User: The target is a YmaF family protein from Clostridia.

Target sequence: MPPPQPHHPHVYPDEQARLHVHDNTGKTSCEQGHSHMHPGVTGPPIPHGQSHIHELRGLTTFDFRHHHYYCAHTGPAVMLTCGNHTHFASFRTSFNFGHDHQIEGYVQVTPAETIDPPKYPPKHPPKPYDK

Starting minibinder: GKEARILVRKFIAKVRKVSNEKEFRKLLKKFVKKADNVPSKEIADELEKELMQAEGNGFSSLTHNFLLMALVYFRRKYYLEIIRQLQ

This is the structural model for those sequences.
Amino acid sequence: MPPPQPHHPHVYPDEQARLHVHDNTGKTSCEQGHSHMHPGVTGPPIPHGQSHIHELRGLTTFDFRHHHYYCAHTGPAVMLTCGNHTHFASFRTSFNFGHDHQIEGYVQVTPAETIDPPKYPPKHPPKPYDK
Amino acid sequence: GKEARILVRKFIAKVRKVSNEKEFRKLLKKFVKKADNVPSKEIADELEKELMQAEGNGFSSLTHNFLLMALVYFRRKYYLEIIRQLQ
Repeated sequence: MPPPQPHHPHVYPDEQARLHVHDNTGKTSCEQGHSHMHPGVTGPPIPHGQSHIHELRGLTTFDFRHHHYYCAHTGPAVMLTCGNHTHFASFRTSFNFGHDHQIEGYVQVTPAETIDPPKYPPKHPPKPYDK
Repeated sequence: GKEARILVRKFIAKVRKVSNEKEFRKLLKKFVKKADNVPSKEIADELEKELMQAEGNGFSSLTHNFLLMALVYFRRKYYLEIIRQLQ
């Protein structure tokens, strides 16, 4: 049997991976009797094997006279029905005020109307995005 | 840059006076127009810098959390600009 063809590292099988970010709003673990919210958005997709990951970077809400920050990456895409996908992430915040927190969970699912048929990226601006 | 820092500091001074989300959204819309000629990355970086230096004594929780929403807005705007350039 012939060996598998080498994969081009910058070519995604899933065109959705190049055109999106995920909202990443959630709640930290409860430590020392409190937790924080973390509103946020991932960075753009980063190629990772046959899939992609995202950077997670931001700050928590300010609660109990402090906040935390974080910089981490998701795991690879987890494909769902109807062309949707998500990513699992699990990491610790910065150590502030004598503690840190765990952030763990799935990012917001990408909606089904996000680019379904794969196409080469246009060299010219596409039609205006729908509202 | 120096321009982004000045704009962000003026914006922060106004956000300190805001007490609800409706007022904040209106203020953010105006700020987005004022910052149109400044790269979104620079605005986001200055907002992050101010938030990282706010030990709670300089910002109420409400002000901090509104500024965090603004940081997420400009960071998303920057990331979407990058994505469009890769297409």

Model: All structures and binding effects discussed here are computed, not measured.

User: Is the V72N/R84I design a poorer binder than the starting one?

Model: Yes, it is predicted to be poorer. Binder Val72 rests against target Gly40 and Val41, whereas Asn72 hydrogen-bonds to the target's Pro39 backbone in a shifted pose. Ile84 only grazes target Pro118. Lost nonpolar contact may be the cost.

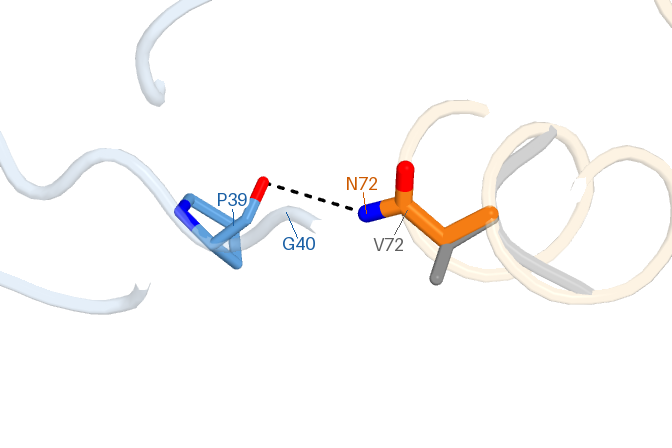
V72N near target Pro39 and Gly40, with the old side chain gray, the new one orange and target residues blue. Throughout, dashed lines are the polar contacts of just the one model drawn; the description keeps to bonds found in a majority of the models.

User: Does S61A make the binder weaker?

Model: No, stronger in the prediction, so this design becomes the parent. Ser61 hydrogen-bonds to the backbone of target Phe62, which Ala61 merely brushes. The binder repositions, but the contacts don't explain the gain.

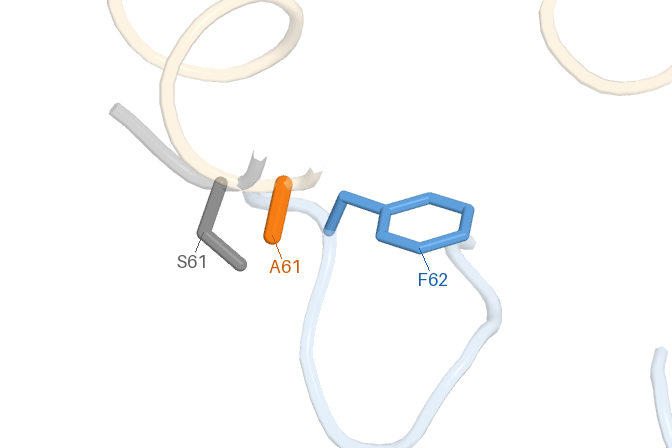
S61A beside target Phe62.

User: Does H64Y with E81D favor or disfavor binding?

Model: Neither, as modelled, so the parent stays. Like histidine, Tyr64 lies against target Thr61, Phe62 and His67, suggesting either ring fits, and it adds a hydrogen bond to the Thr60 backbone. Binder position 81 makes no lasting contact.

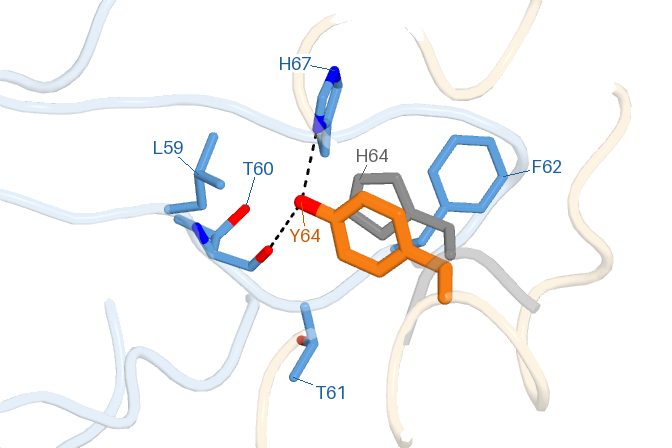
H64Y among target Thr60, Thr61, Phe62 and His67.

User: What do N65G and R76P do to the complex's strength?

Model: They are predicted to weaken it greatly, leaving no reliable pose. In the parent, Asn65 hydrogen-bonds to target Phe62's backbone and Arg76 forms a salt bridge with target Asp23. Both side chains go, and glycine and proline may also destabilize the binder's fourth helix.

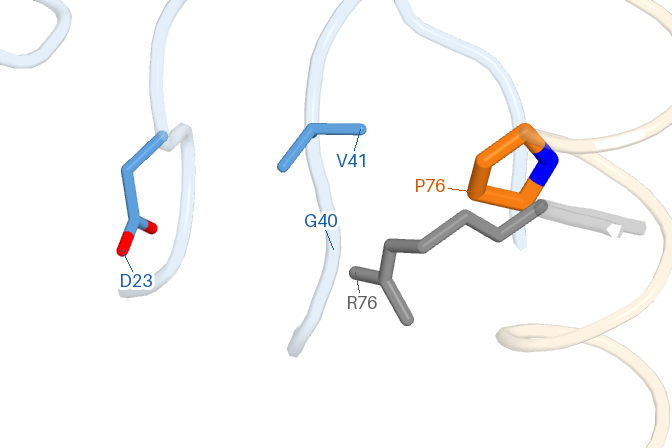
R76P with target Asp23, Gly40 and Val41.

User: Is the L71A design a poorer binder than the parent?

Model: Yes, by prediction. Binder Leu71 skims target Leu59; alanine loses that touch and the pose moves. The leucine may help seat the helix.

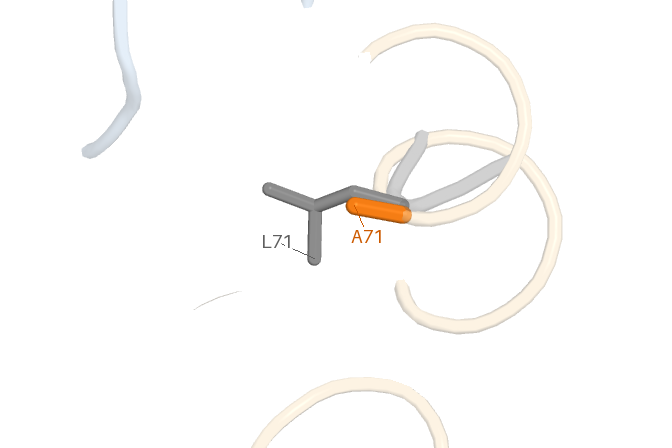
L71A, with no target residue near enough to draw.

User: Can you tell me whether L68M weakens binding?

Model: Yes, computed binding is much weaker. Binder Leu68 nestles among target Pro39, Leu59 and Thr61, while methionine trades Thr61 for Thr60 as the binder shifts. Both are hydrophobic, so leucine's branched shape probably matters.

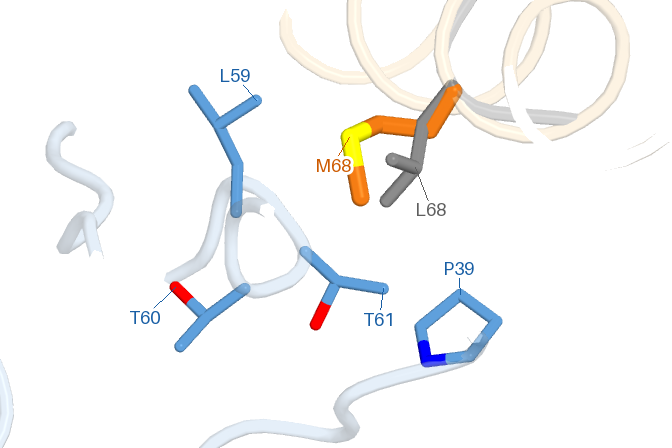
L68M among target Pro39, Leu59, Thr60 and Thr61.

User: Comment on whether N65L with L68Y favors binding.

Model: The pair strongly disfavors predicted binding. Leu65 loses asparagine's hold on target Thr61 and Phe62. Tyr68 hydrogen-bonds to the target backbone at Pro39 and Leu59 but leaves Thr61, perhaps because its bulk displaces the helix.

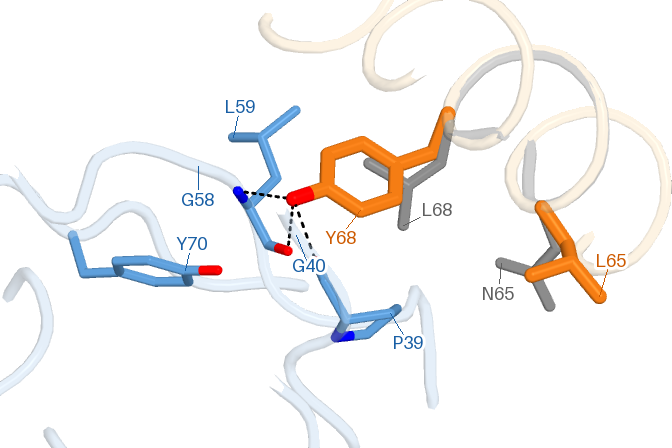
L68Y and N65L with target Pro39, Gly58 and Leu59.

User: How do N65G and R75H affect the complex?

Model: They are expected to weaken it. Gly65 gives up the hydrogen bond to target Phe62. His75 removes a positive charge close to target Arg57, but any relief apparently fails to compensate.

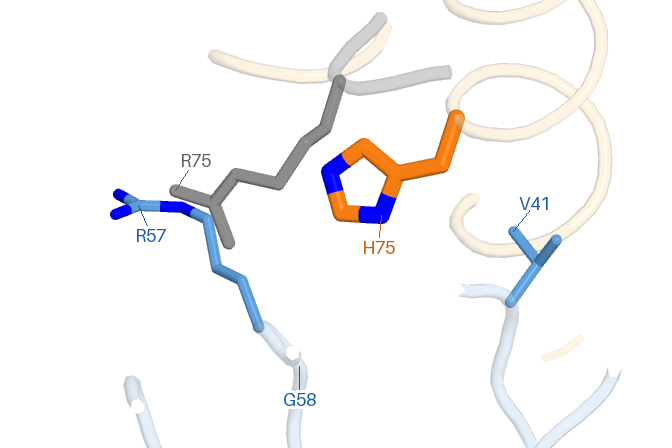
R75H near target Val41 and Arg57.

User: Is the L28P/L80Y design a poorer binder?

Model: No, it is predicted to bind better and becomes the parent. Neither leucine steadily engages the target. Now Pro28, in the binder's second helix, meets target Pro121, while Tyr80 lies against target Ile115 and Pro117, hydrogen-bonding to the former's backbone. Binder Lys29 and Val32 also reach target Tyr120. Engaging this proline-rich loop plausibly helps, though neither mutation can be credited alone.

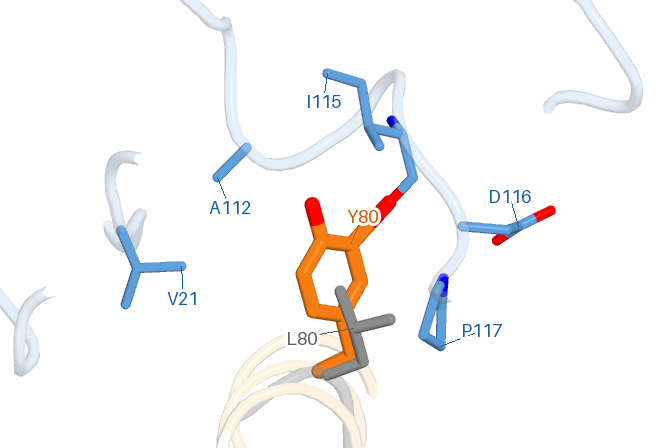
L80Y beside target Ile115, Asp116 and Pro117.

User: Would Y80S with L86W make a weaker binder?

Model: Yes, as modelled. Ser80 loses the tyrosine's contacts, and binder Arg84 loses its salt bridge to target Asp116. Trp86 simply takes over leucine's contact with target Leu19, so the serine seems the likelier cause.

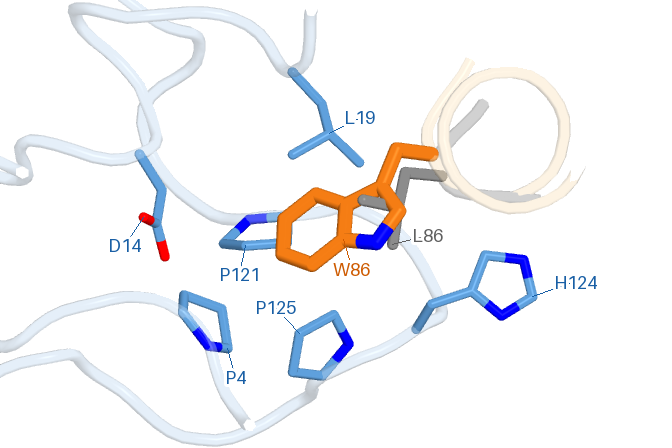
L86W with target residues including Leu19.

User: Do H64Y and F66R favor or disfavor binding?

Model: Neither, by prediction, and the parent stays. Tyr64 again bonds to target Thr60's backbone, while Arg66 abandons phenylalanine's contact with target Pro125. Elsewhere, gains at target Phe62 may offset losses at Tyr120 and Pro121.

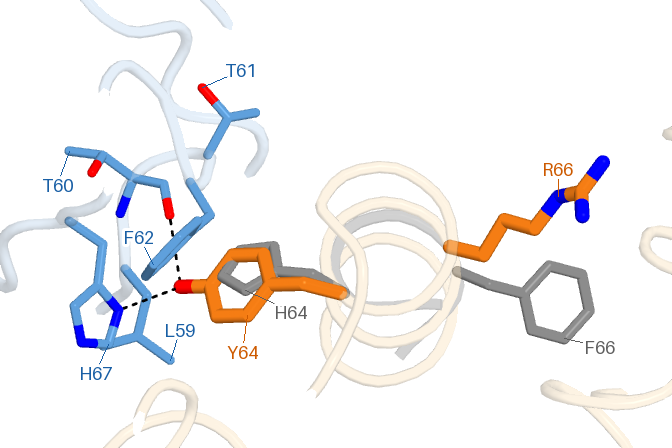
H64Y and F66R with target Thr60, Phe62 and His67.

User: What does L86N do to the complex's strength?

Model: Nothing notable is predicted, so it isn't kept. Asparagine sits against target Leu19 as leucine does, suggesting this end of the fourth helix needn't be hydrophobic.

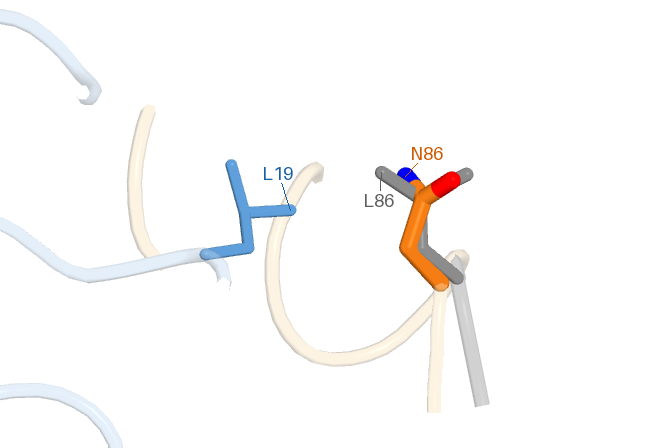
L86N beside target Leu19.

User: Is the E48A/R76L design poorer than the parent?

Model: Yes, its computed binding is far poorer. Salt bridges vanish between binder Glu48, in the third helix, and target Arg57, and between binder Arg76 and target Asp23. Leu76 touches target Pro118 instead, apparently a poor exchange for paired charges.

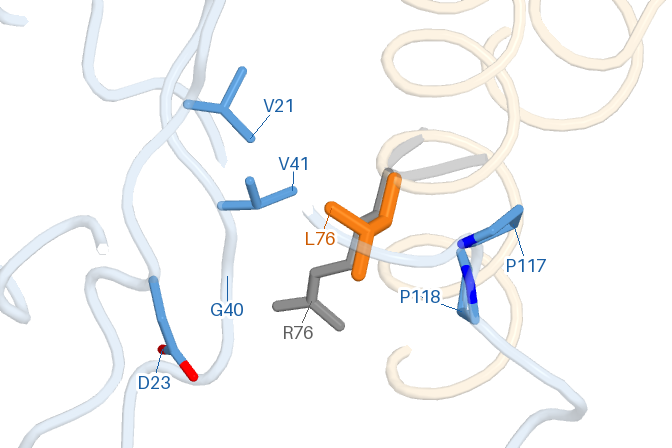
R76L near target Asp23, Pro117 and Pro118.

User: Might A61Q with L68F weaken binding?

Model: Yes, sharply in the prediction. Gln61 swaps alanine's contacts with target Phe62 and Pro128 for a hydrogen bond to Asp63. Phe68 retains leucine's partners and adds target Thr60. Crowding is possible, but the contacts alone don't explain the drop.

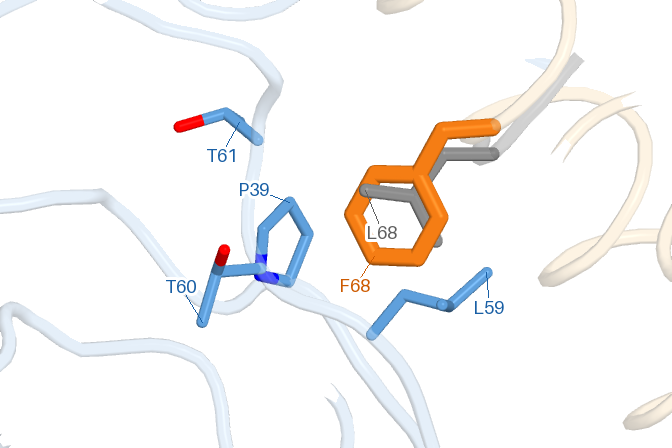
L68F among target Pro39, Leu59, Thr60 and Thr61.

User: Comment on whether R76L with I82W favors binding.

Model: It heavily disfavors modelled binding. Trp82 leans on target Leu19 and Pro44, where isoleucine only grazes Leu19, but Leu76 again forfeits the bridge to target Asp23. That recurring loss points to binder Arg76, without isolating it.

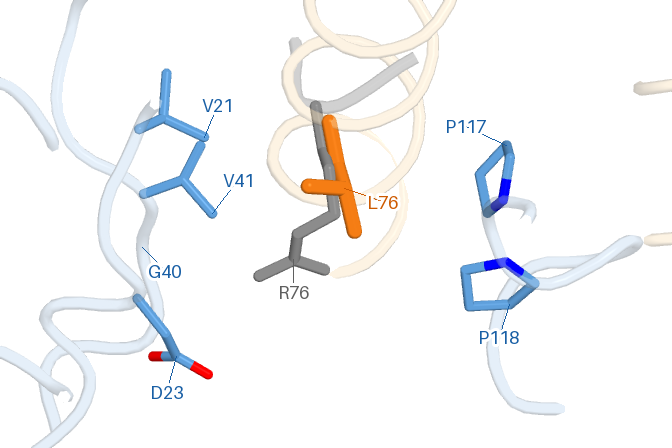
R76L with target Asp23, Val41 and Pro118.

User: What do A61I and Y80V do to the complex?

Model: They are predicted to weaken it greatly. Ile61 scarcely reaches target Phe62 and loses Pro128, perhaps being too bulky for alanine's place. Val80 keeps target Pro117 but loses Ile115, and the binder's second helix sheds contacts with target Tyr120 and Pro121.

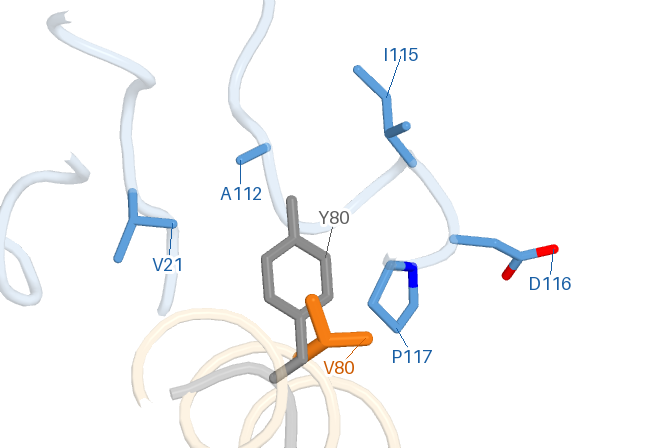
Y80V near target Ile115 and Pro117.

User: Is the D36L/L86N design a poorer binder?

Model: No, it is computed to be better and becomes the parent. Binder position 36 has no steady target contact before or after, and Asn86 just brushes target Leu19. Binder Glu21 gains a salt bridge to target Lys127, and binder His64 and Leu68 engage target Thr60, while some second-helix contacts fade. Since L86N alone is neutral, D36L or the combination probably acts indirectly.

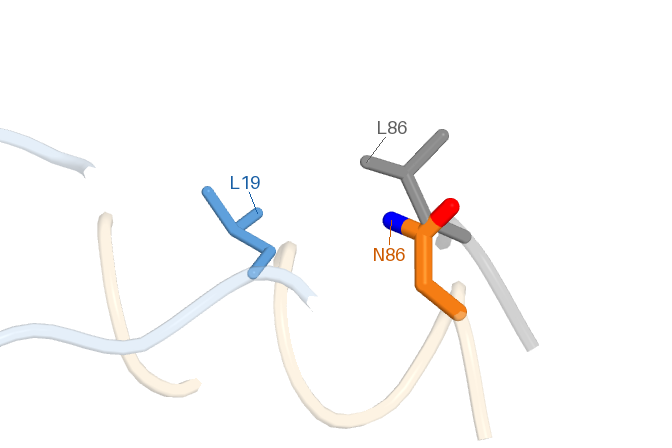
L86N next to target Leu19.

User: Do L68N and V72T make the binder weaker?

Model: Yes, far weaker as modelled. Asn68 replaces leucine's nonpolar contacts with hydrogen bonds to the target backbone at Leu59 and Thr60. Thr72 keeps target Gly40 but loses Pro39. This patch seems to prefer hydrophobic partners.

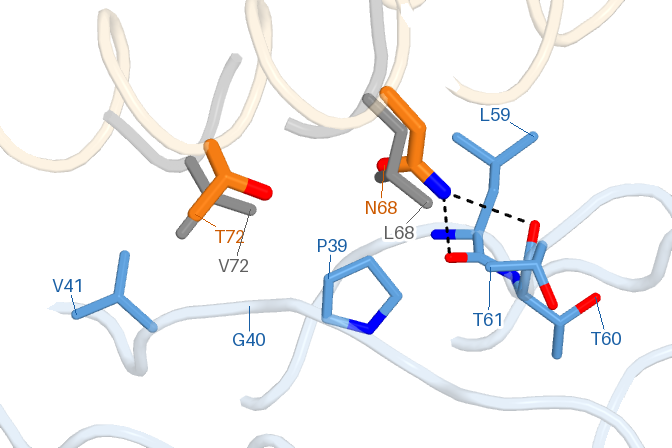
L68N and V72T with target Pro39, Gly40, Leu59 and Thr60.

User: Does Y79M favor or disfavor binding?

Model: It strongly disfavors predicted binding. Binder Tyr79 covers target Val21, Val41, Gly43 and Pro44; methionine retains only Val21 and Pro44, and the bridge to target Lys127 also goes. A broad ring likely fits this surface better than a flexible chain.

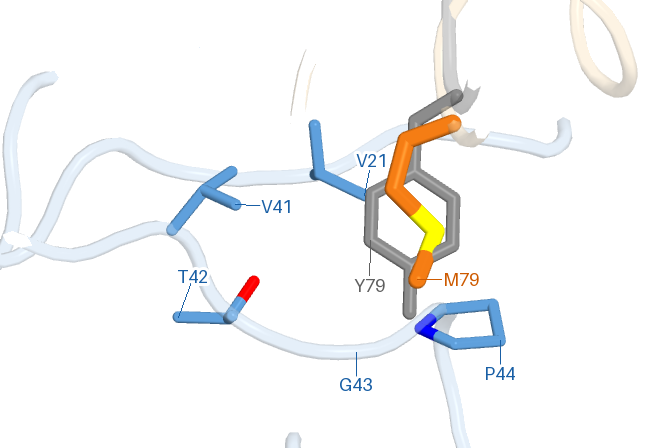
Y79M among target Val21, Val41, Gly43 and Pro44.

User: Which design is best overall?

Model: The one carrying L28P, D36L, S61A, L80Y and L86N, predicted to bind far better than the start.

Its sequence: GKEARILVRKFIAKVRKVSNEKEFRKLPKKFVKKALNVPSKEIADELEKELMQAEGNGFSALTHNFLLMALVYFRRKYYYEIIRQNQ

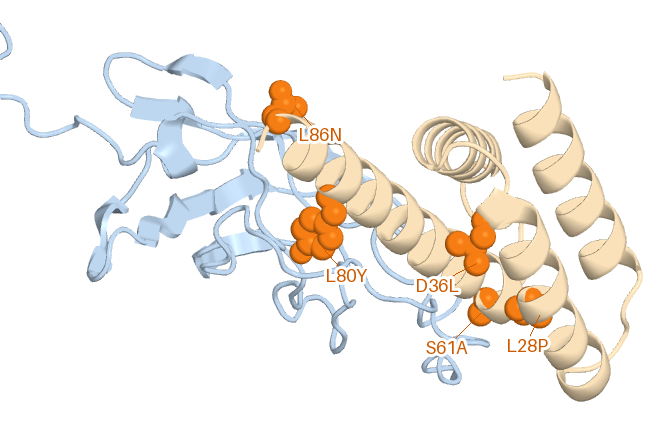
The final complex, with the target pale blue, the binder pale orange and mutated side chains as orange spheres.

User: What does this target want from a binder?

Model: The predictions favor an interface carried by the binder's fourth helix. The clearest preferences are leucine at 68, against target Pro39, Leu59 and Thr61, and tyrosine at 79, across target Val41 and Pro44. They also favor a small alanine at 61 and leucine at 71, and accept histidine or tyrosine at 64.

Paired mutations suggest keeping binder Val72 nonpolar, Asn65 bonded to the target backbone, Tyr80 against the target's proline-rich loop, and Glu48 and Arg76 opposite target Arg57 and Asp23, respectively.

The predictions argue against removing those charges, putting glycine or proline into the fourth helix, or reshaping position 68, even when the replacement adds hydrogen bonds.